The target was an aspartyl protease from unclassified Euryarchaeota, or possibly one domain of it: MGIVHCNATLFSPDRSRSAAIELLVDTGSTLTWVPEEIATELGVRPSGIGEFQTGDGKTIHRPIGEAPLEVAGRRLTVPIAFARPEDARVLGVTAMEILTLVVDPVTRSLSATGRYLFLRLAA

The starting binder was a nanobody of 116 residues: EVQLQASGGGLVQAGGSLRLSCAASRSPLSRFISGWYRQAPGKQRELVASILSGGYTIYPDSVKGRFAISRDNAENTVYLQMNSLKPEDTAVYYCNTKEFLGRPFWGQGTQVTVSS

Structure prediction before any mutation:
Amino acid sequence: MGIVHCNATLFSPDRSRSAAIELLVDTGSTLTWVPEEIATELGVRPSGIGEFQTGDGKTIHRPIGEAPLEVAGRRLTVPIAFARPEDARVLGVTAMEILTLVVDPVTRSLSATGRYLFLRLAA
Amino acid sequence: EVQLQASGGGLVQAGGSLRLSCAASRSPLSRFISGWYRQAPGKQRELVASILSGGYTIYPDSVKGRFAISRDNAENTVYLQMNSLKPEDTAVYYCNTKEFLGRPFWGQGTQVTVSS
């Protein structure tokens, strides 16, 4: 699969203000990484510090939190990391699952299925 | 310290457009967060647009789609393009600028009046 970008909208906690951002779709990232300046200016506060293993084997620490994110017409609160200017800005796996996002490999675009799995079988 | 000069206000009919300018001196705006705020009589000052050091923009719902903030680094100026103006947009408009996590510096206001 080639490089896939998406247009996302990040919201303030009360959803009254927002910013458009472009994110690289990255199934190798647990969290969605948004620019720290945007999240902070929207009033998103960190809820903790995350430890991350990078692809080159280094360990880094960054603030983490949660914020409403809209992609492909779906909006829910997702976990985020606060990206410094040198960090990649990515749409991570948890946001993709929460927003039911899938990548069409032919068009290389995102769409939302609107379907969650709950495949519990009767004992 | 950065100095800010806001201009471009005036009287305009509903549905019309205006472009506000906020020229900066003594520091390049490219490293700064800049914003436009407005205050109508008897109301609190409110954000109408921000442009961040990386060029990202923030808008409240009330103006999203009608107002656009931009920055021209060569002219060291931040602009607010206001389209589809309504009488409720009547206010004094102020620009500010700040470093990330820093204290803002404010320009003097410019009056925008939208007649019905």
């Amino acid at each position: 699969m080639g490089i896939v970008h998406c247009n996302a909208t990040l919201f303030s906690p009360d959803r009254s203000r927002s910013a458009a951002i472009e994110l690289l779709v990255d199934t190798g990232s647990t969290l969605t990484w948004v620019p720290e300046e945007i999240a902070t200016e929207l009033g998103v506060r960190p809820s903790g510090i995350g430890e991350f293993q990078t692809g080159d084997g280094k360990t880094i620490h960054r603030p983490i939190g949660e914020a409403p994110l809209e992609v492909a017409g779906r909006r829910l609160t997702v976990p985020i990391a606060f990206a410094r200017p040198e960090d990649a800005r990515v749409l991570g796996v948890t946001a993709m699952e929460i927003l039911t996002l899938v990548v069409d490999p032919v068009t290389r675009s995102l769409s939302a299925t609107g379907r969650y799995l709950f495949l519990r079988l009767a004992a | 310290e950065v100095q800010l000069q806001a201009s471009g206000g005036g009287l305009v009919q509903a549905g019309g457009s205006l472009r506000l300018s906020c020229a900066a001196s003594r520091s390049p705006l490219s490293r700064f967060i800049s914003g436009w705020y407005r205050q109508a009589p008897g109301k609190q000052r409110e954000l109408v647009a921000s442009i961040l050091s990386g060029g990202y923009t923030i808008y409240p719902d009330s103006v999203k789609g009608r107002f656009a903030i931009s920055r021209d680094n060569a002219e060291n100026t931040v602009y607010l393009q206001m389209n589809s103006l309504k009488p409720e947009d009547t206010a004094v408009y102020y620009c500010n600028t700040k470093e990330f996590l820093g204290r803002p510096f404010w320009g003097q206001g410019t009056q925008v009046t939208v007649s019905s």

The site centered on an acidic helical stretch of the target, Glu36 to Leu42, and extended to nearby Pro35, Ile21, Ser18 and Ser16. The nanobody met the helix with all three CDRs, while the end of CDR2 and the adjoining framework reached the two serines. Numbering is sequential along each chain rather than by an antibody scheme. All structures and binding outcomes here were computed, not measured.

The first variant, Lys98→Phe in CDR3, was predicted to diminish binding sharply relative to the starting design. The lysine had formed a salt bridge with the target's Glu41, and with phenylalanine there the nanobody could not be placed reliably. An aromatic ring offers a carboxylate no countercharge, which probably explains the loss.

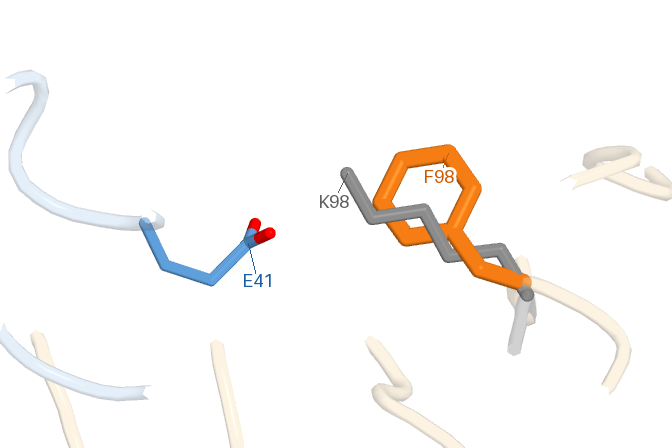
Lys98→Phe overlaid on the earlier pose near the target's Glu41, with the old side chain in gray, the new one in orange and target residues in blue. Here and below, any dashes link polar atoms that lie close in one sampled model; the description keeps to bonds found in a majority of the models.

Tyr56→Ala in CDR2 was computed to be strongly favorable, and this variant became the best design so far. The tyrosine had lain against the target's Ile21, Pro35 and Ile38, whereas alanine reached only Ile38. Fewer contacts do not explain a gain. Perhaps the tyrosine sat awkwardly, or its hydroxyl was poorly satisfied on this nonpolar patch.

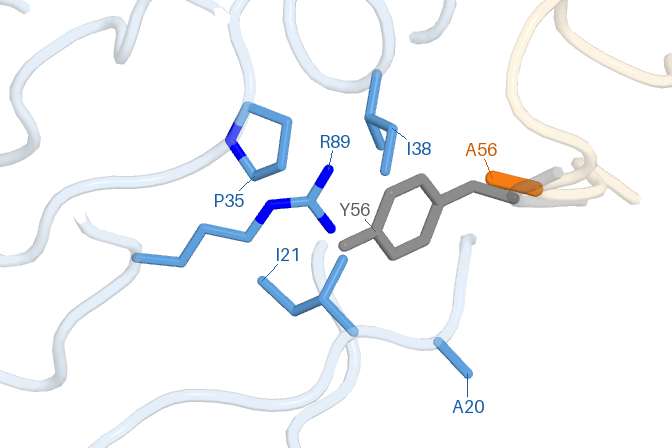
Tyr56→Ala with the target's Ile21, Pro35 and Ile38.

With Ala56 carried forward, Ile33→Asp in CDR1 was expected to hurt badly. The isoleucine had rested against the target's Glu37 and Glu41, and the variant gave no trustworthy complex. Glutamate has a short hydrocarbon stem that a nonpolar side chain can cover. Aspartate likely gave up that packing while bringing a negative charge close to both acids.

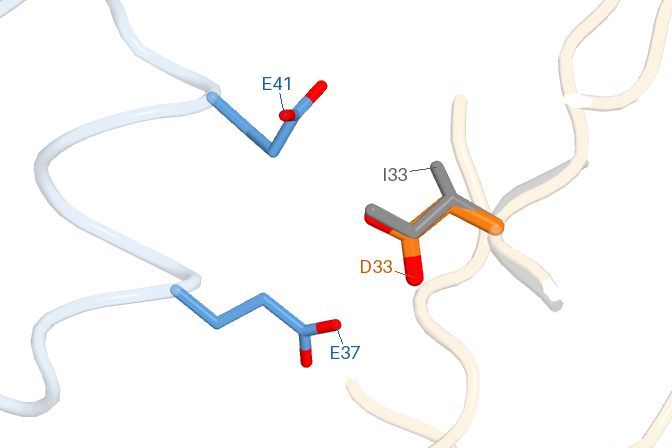
Ile33→Asp overlaid on the earlier pose beside the target's Glu37 and Glu41.

Together, Phe100→Leu and Leu101→Phe in CDR3 were predicted to diminish binding. Phe100 had spanned the target's Glu36, Glu37 and Thr40, and leucine no longer reached Glu36. At 101, phenylalanine settled against Thr40, which the leucine had only grazed. The new contact may not have repaid the lost coverage, though the two effects could not be separated.

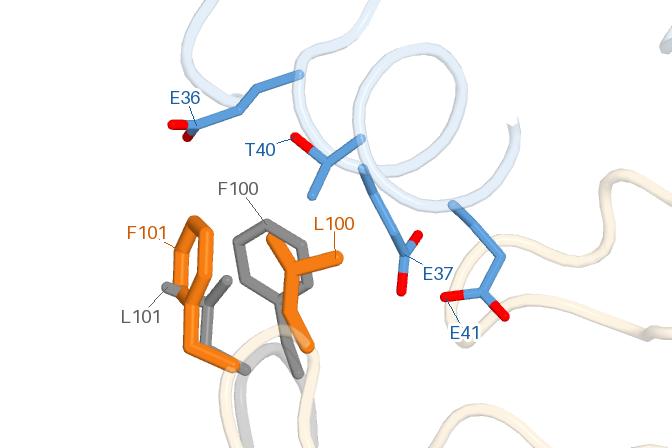
Phe100→Leu and Leu101→Phe with the target's Glu36, Glu37 and Thr40.

Ser53→Asp in CDR2 was computed to be highly unfavorable. The serine had hydrogen-bonded to the target's Glu37 through both backbone and side chain, and after the mutation no dependable binding mode emerged. Replacing a hydroxyl donor with a carboxylate plausibly turned an attraction into a repulsion.

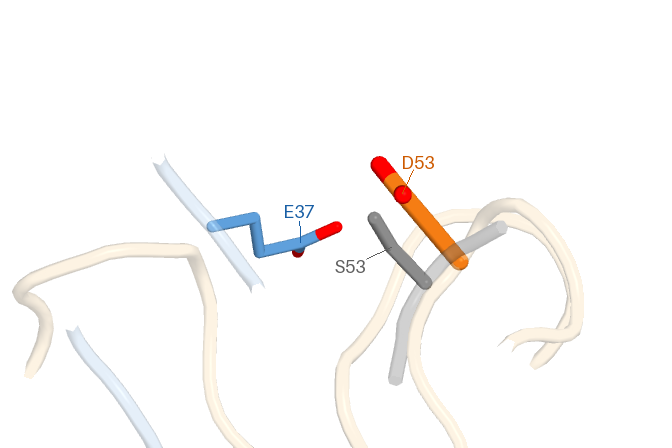
Ser53→Asp next to the target's Glu37.

For Phe100→Asn, the prediction was a steep drop in binding. The ring that had covered the target's Glu36, Glu37 and Thr40 was gone, and the nanobody's position became uncertain. A small polar amide was presumably a poor substitute for a broad nonpolar face against the helix.

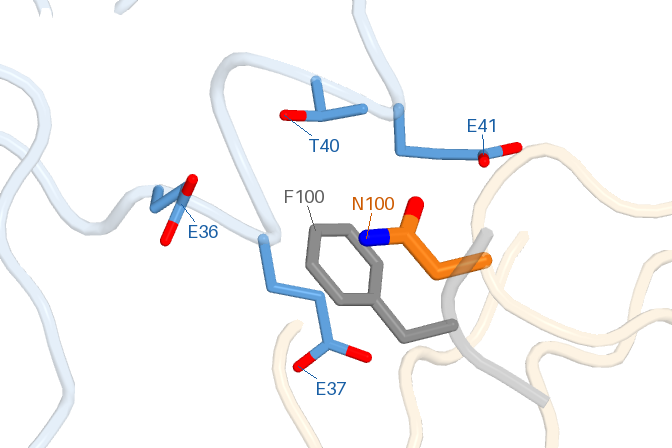
Phe100→Asn with the target's Glu36, Glu37 and Thr40.

Leu52→Glu in CDR2 was expected to hurt severely. Leucine had nestled among the target's Glu37, Ile38 and Glu41, and the glutamate variant yielded no convincing arrangement. The likely cost was twofold: weaker hydrophobic contact with Ile38, and an acid pressed between two others.

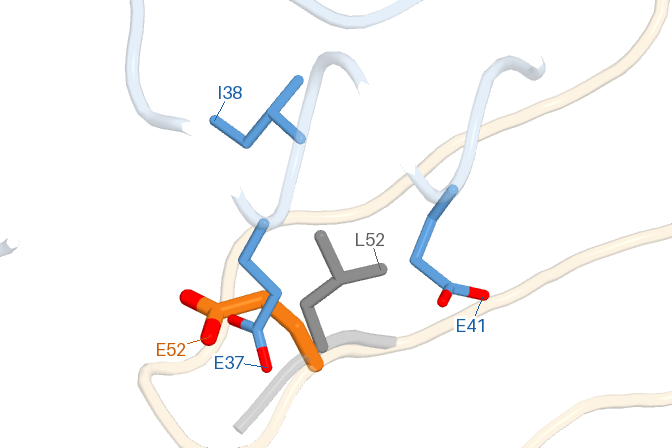
Leu52→Glu overlaid on the earlier pose among the target's Glu37, Ile38 and Glu41.

Phe32→Arg in CDR1 was predicted to boost binding, and it joined Ala56 in the best design so far. Neither residue touched the target consistently, so the contacts offer no explanation. Added positive charge may have suited the acidic site at long range, or the mutation may have influenced the shape of the loop.

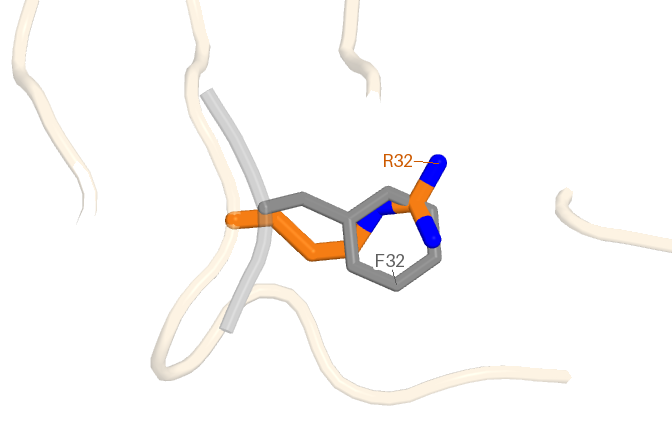
Phe32→Arg, with no target residue close enough to be drawn.

On that background, Leu52→Phe was computed to be very unfavorable. The ring met the same target residues as leucine, Glu37, Ile38 and Glu41, but the nanobody's Ser53 lost its backbone and side-chain hydrogen bonds to Glu37. The larger residue seems to have pushed its neighbor out of position, a reminder that a mutation can keep its own contacts and still spoil those next door.

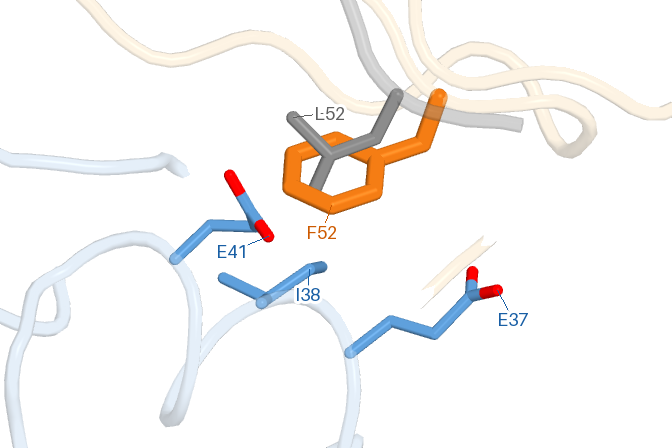
Leu52→Phe with the target's Glu37, Ile38 and Glu41.

Phe100→Asn, tried again with Arg32 present, was predicted to diminish binding greatly. This time a complex could be read: asparagine made no lasting contact with the target, and the nanobody's Ile33 also lost touch with Glu37. That suggests the ring helped to seat CDR1 as well as covering its own part of the helix.

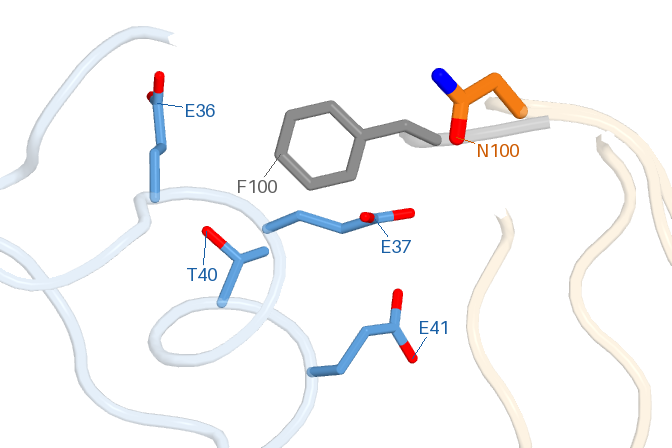
Phe100→Asn in the Arg32 background, with the target's Glu36, Glu37 and Thr40.

The combination of Ile33→Trp and Phe100→Tyr was expected to hurt a great deal. Both original residues had leaned on the target's Glu37, with Ile33 also against Glu41 and Phe100 against Glu36 and Thr40. The variant could not be positioned with any certainty. Crowding by the bulky indole is plausible, but the added tyrosine hydroxyl could also have contributed.

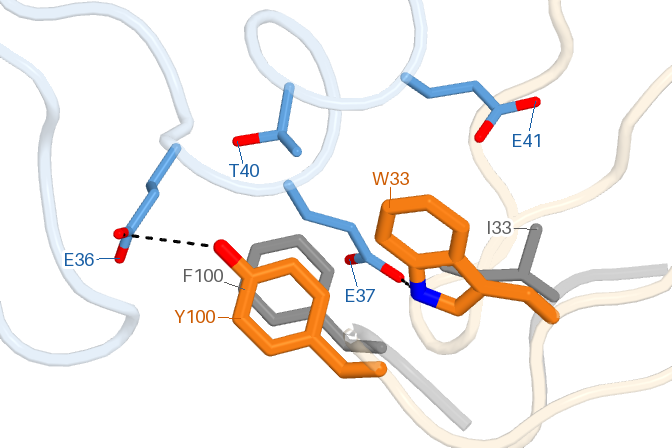
Ile33→Trp and Phe100→Tyr with the target's Glu36, Glu37, Thr40 and Glu41.

Ile58→Asp with Tyr59→Arg, both in CDR2, was computed to be deeply unfavorable. Ile58 had lain against the target's Glu41 and Leu42, and Tyr59 had shared a backbone-to-backbone hydrogen bond with the target's Ser18. No reliable complex remained. An acid would be expected to suit neither Glu41 nor Leu42, although this pair alone could not assign the blame.

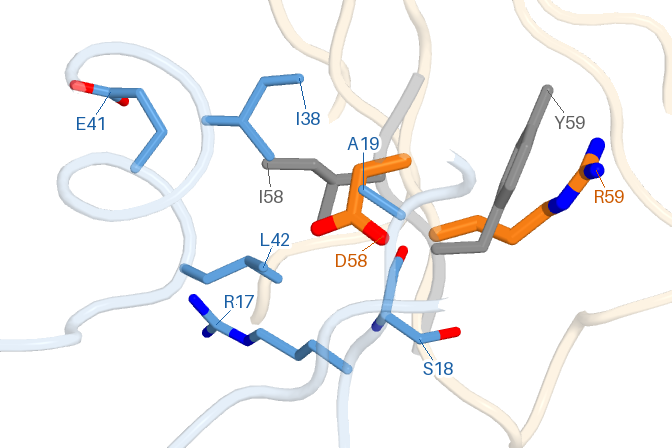
Ile58→Asp and Tyr59→Arg overlaid on the earlier pose near the target's Ser18, Glu41 and Leu42.

Ser53→Ala was predicted to diminish binding. Alanine kept the backbone hydrogen bond to the target's Glu37 but lost the side-chain one, which points to a real contribution from the hydroxyl. The penalty was milder than with aspartate, consistent with a missing donor costing less than an opposing charge.

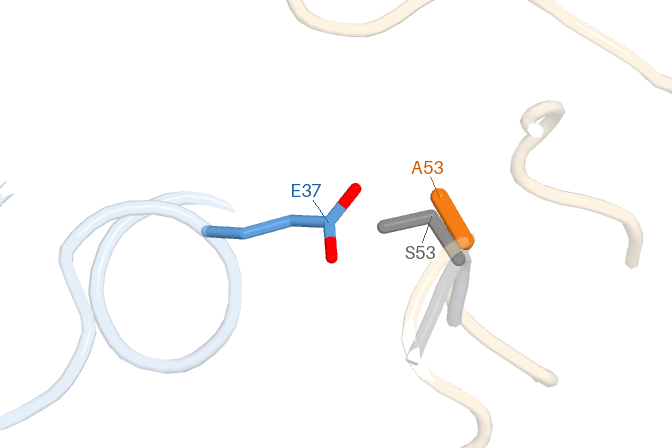
Ser53→Ala beside the target's Glu37.

On its own, Ile58→Asn was expected to hurt considerably. Without the isoleucine against the target's Glu41 and Leu42, the modelled complex was again unreliable. Since even a neutral polar residue had this effect, the position probably needed hydrophobic packing, and losing it could have been enough to account for the Asp58 and Arg59 result.

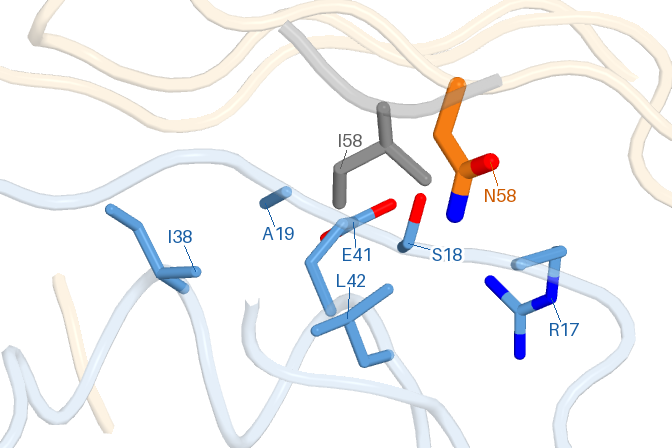
Ile58→Asn with the target's Ile38, Glu41 and Leu42.

Tyr59→Glu left predicted binding about where it was, and the best design so far stood. The hydrogen bond to the target's Ser18 persisted. Because it joins the two backbones, it presumably had little need of a particular side chain, and even an acid was tolerated.

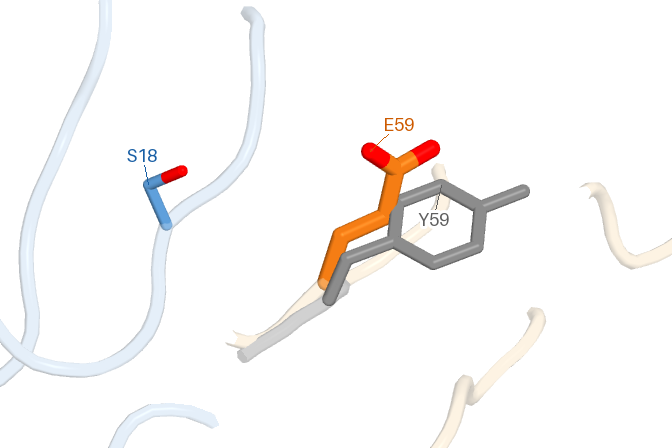
Tyr59→Glu next to the target's Ser18.

Tyr59→Ser was computed to be essentially neutral and was not kept. The backbone bond to the target's Ser18 survived once more. With aromatic, acidic and small polar residues faring alike, position 59 appeared to contribute mainly through its main chain.

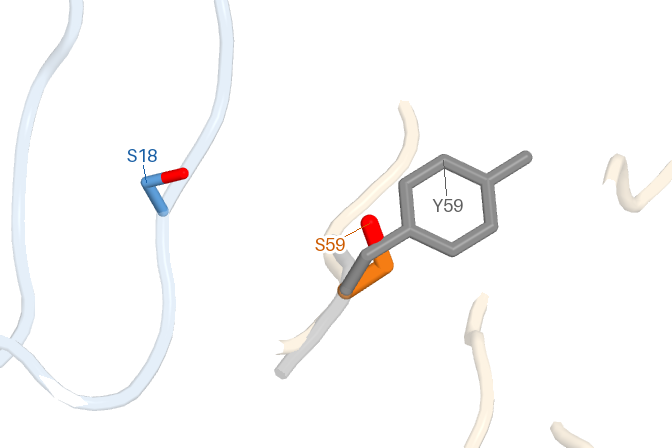
Tyr59→Ser next to the target's Ser18.

Pairing Ile33→Leu with Leu52→Met was expected to hurt. Both new residues still touched the target's Glu37 and Glu41, and Met52 also retained Ile38, so the contacts do not account for the decline. Altered branching at 33 or greater flexibility at 52 may have loosened the fit, but neither was tested alone.

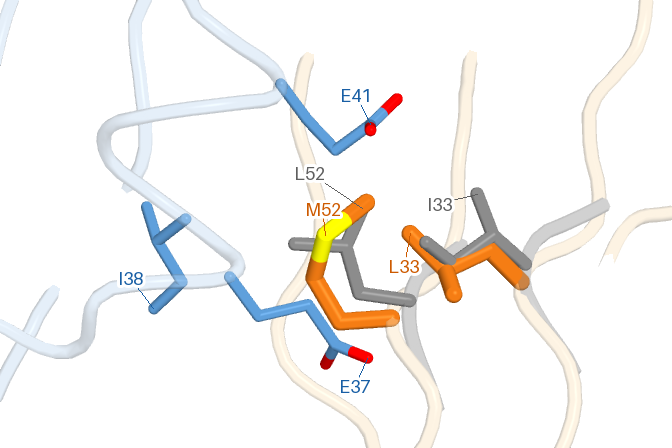
Ile33→Leu and Leu52→Met with the target's Glu37, Ile38 and Glu41.

Ala56→Trp with Thr57→Asn in CDR2 was predicted to boost binding, making this the best design so far. Tryptophan kept the contact with the target's Ile38 and extended to Pro35 and Arg89, while the nanobody's Gly54 gained a backbone hydrogen bond to Glu37. Asn57, like the threonine, only brushed the target's Ser18, Ala19 and Ala20.

An indole suits proline rings and arginine side chains, so Trp56 is the likelier contributor, though it was never isolated. The earlier gain from removing tyrosine was therefore probably not a simple matter of size. The two aromatics sat differently, with tyrosine reaching Ile21 and tryptophan reaching Arg89.

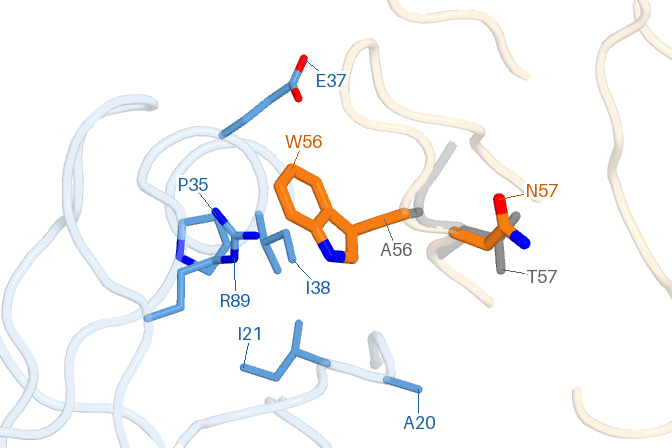
Ala56→Trp and Thr57→Asn with the target's Pro35, Glu37, Ile38 and Arg89.

From there, Leu101→Ile in CDR3 was computed to be unfavorable. Leucine had made glancing contact with the target's Thr40, and isoleucine made none that held. So marginal a contact is a thin explanation, and branching closer to the backbone may also have disturbed the loop carrying Phe100.

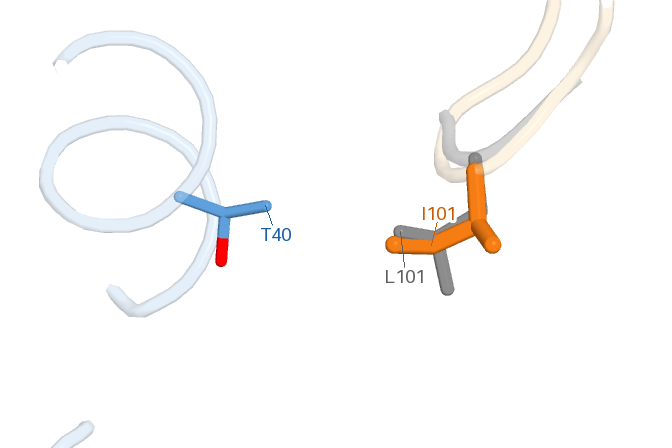
Leu101→Ile near the target's Thr40.

The best design overall carried Phe32→Arg, Tyr56→Trp and Thr57→Asn: EVQLQASGGGLVQAGGSLRLSCAASRSPLSRRISGWYRQAPGKQRELVASILSGGWNIYPDSVKGRFAISRDNAENTVYLQMNSLKPEDTAVYYCNTKEFLGRPFWGQGTQVTVSS

It was predicted to bind far better than the starting nanobody, and its interface was modelled with confidence. The original contacts outside position 56 were all present, alongside those of Trp56 and Gly54 and one between framework Leu47 and the target's Arg17.

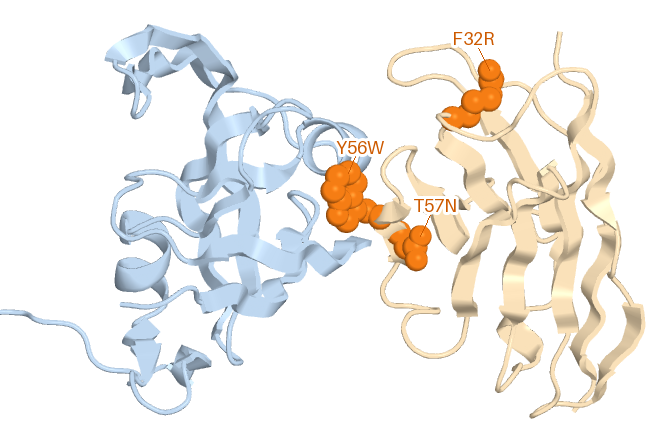
The final complex, with the target in pale blue, the nanobody in pale orange and side chains that differ from the start as orange spheres.

Taken together, the predictions favored a binder that covered the target's acidic helix with well-fitted nonpolar side chains and met its carboxylates with donors or positive charge. On the nanobody, that meant Ile33 and Leu52 over Glu37 and Glu41, Ile58 against Glu41 and Leu42, and Phe100 across Glu36, Glu37 and Thr40. Ser53 supplied hydrogen bonds to Glu37, and Lys98 the salt bridge to Glu41. At 56, alanine was preferred to tyrosine, and tryptophan accompanied by Asn57 did better still. Arginine was favored at 32 for uncertain reasons, and leucine over isoleucine at 101. Position 59 accepted varied side chains while its backbone bonded to the target's Ser18. The nanobody's Asp61 and Lys64 bonded to Ser16 and Ser18 but were never varied.

The predictions argued against acids at nanobody positions 33, 52 and 53, small polar residues at 58 and 100, an aromatic in place of Leu52 or Lys98, and removal of the Ser53 hydroxyl.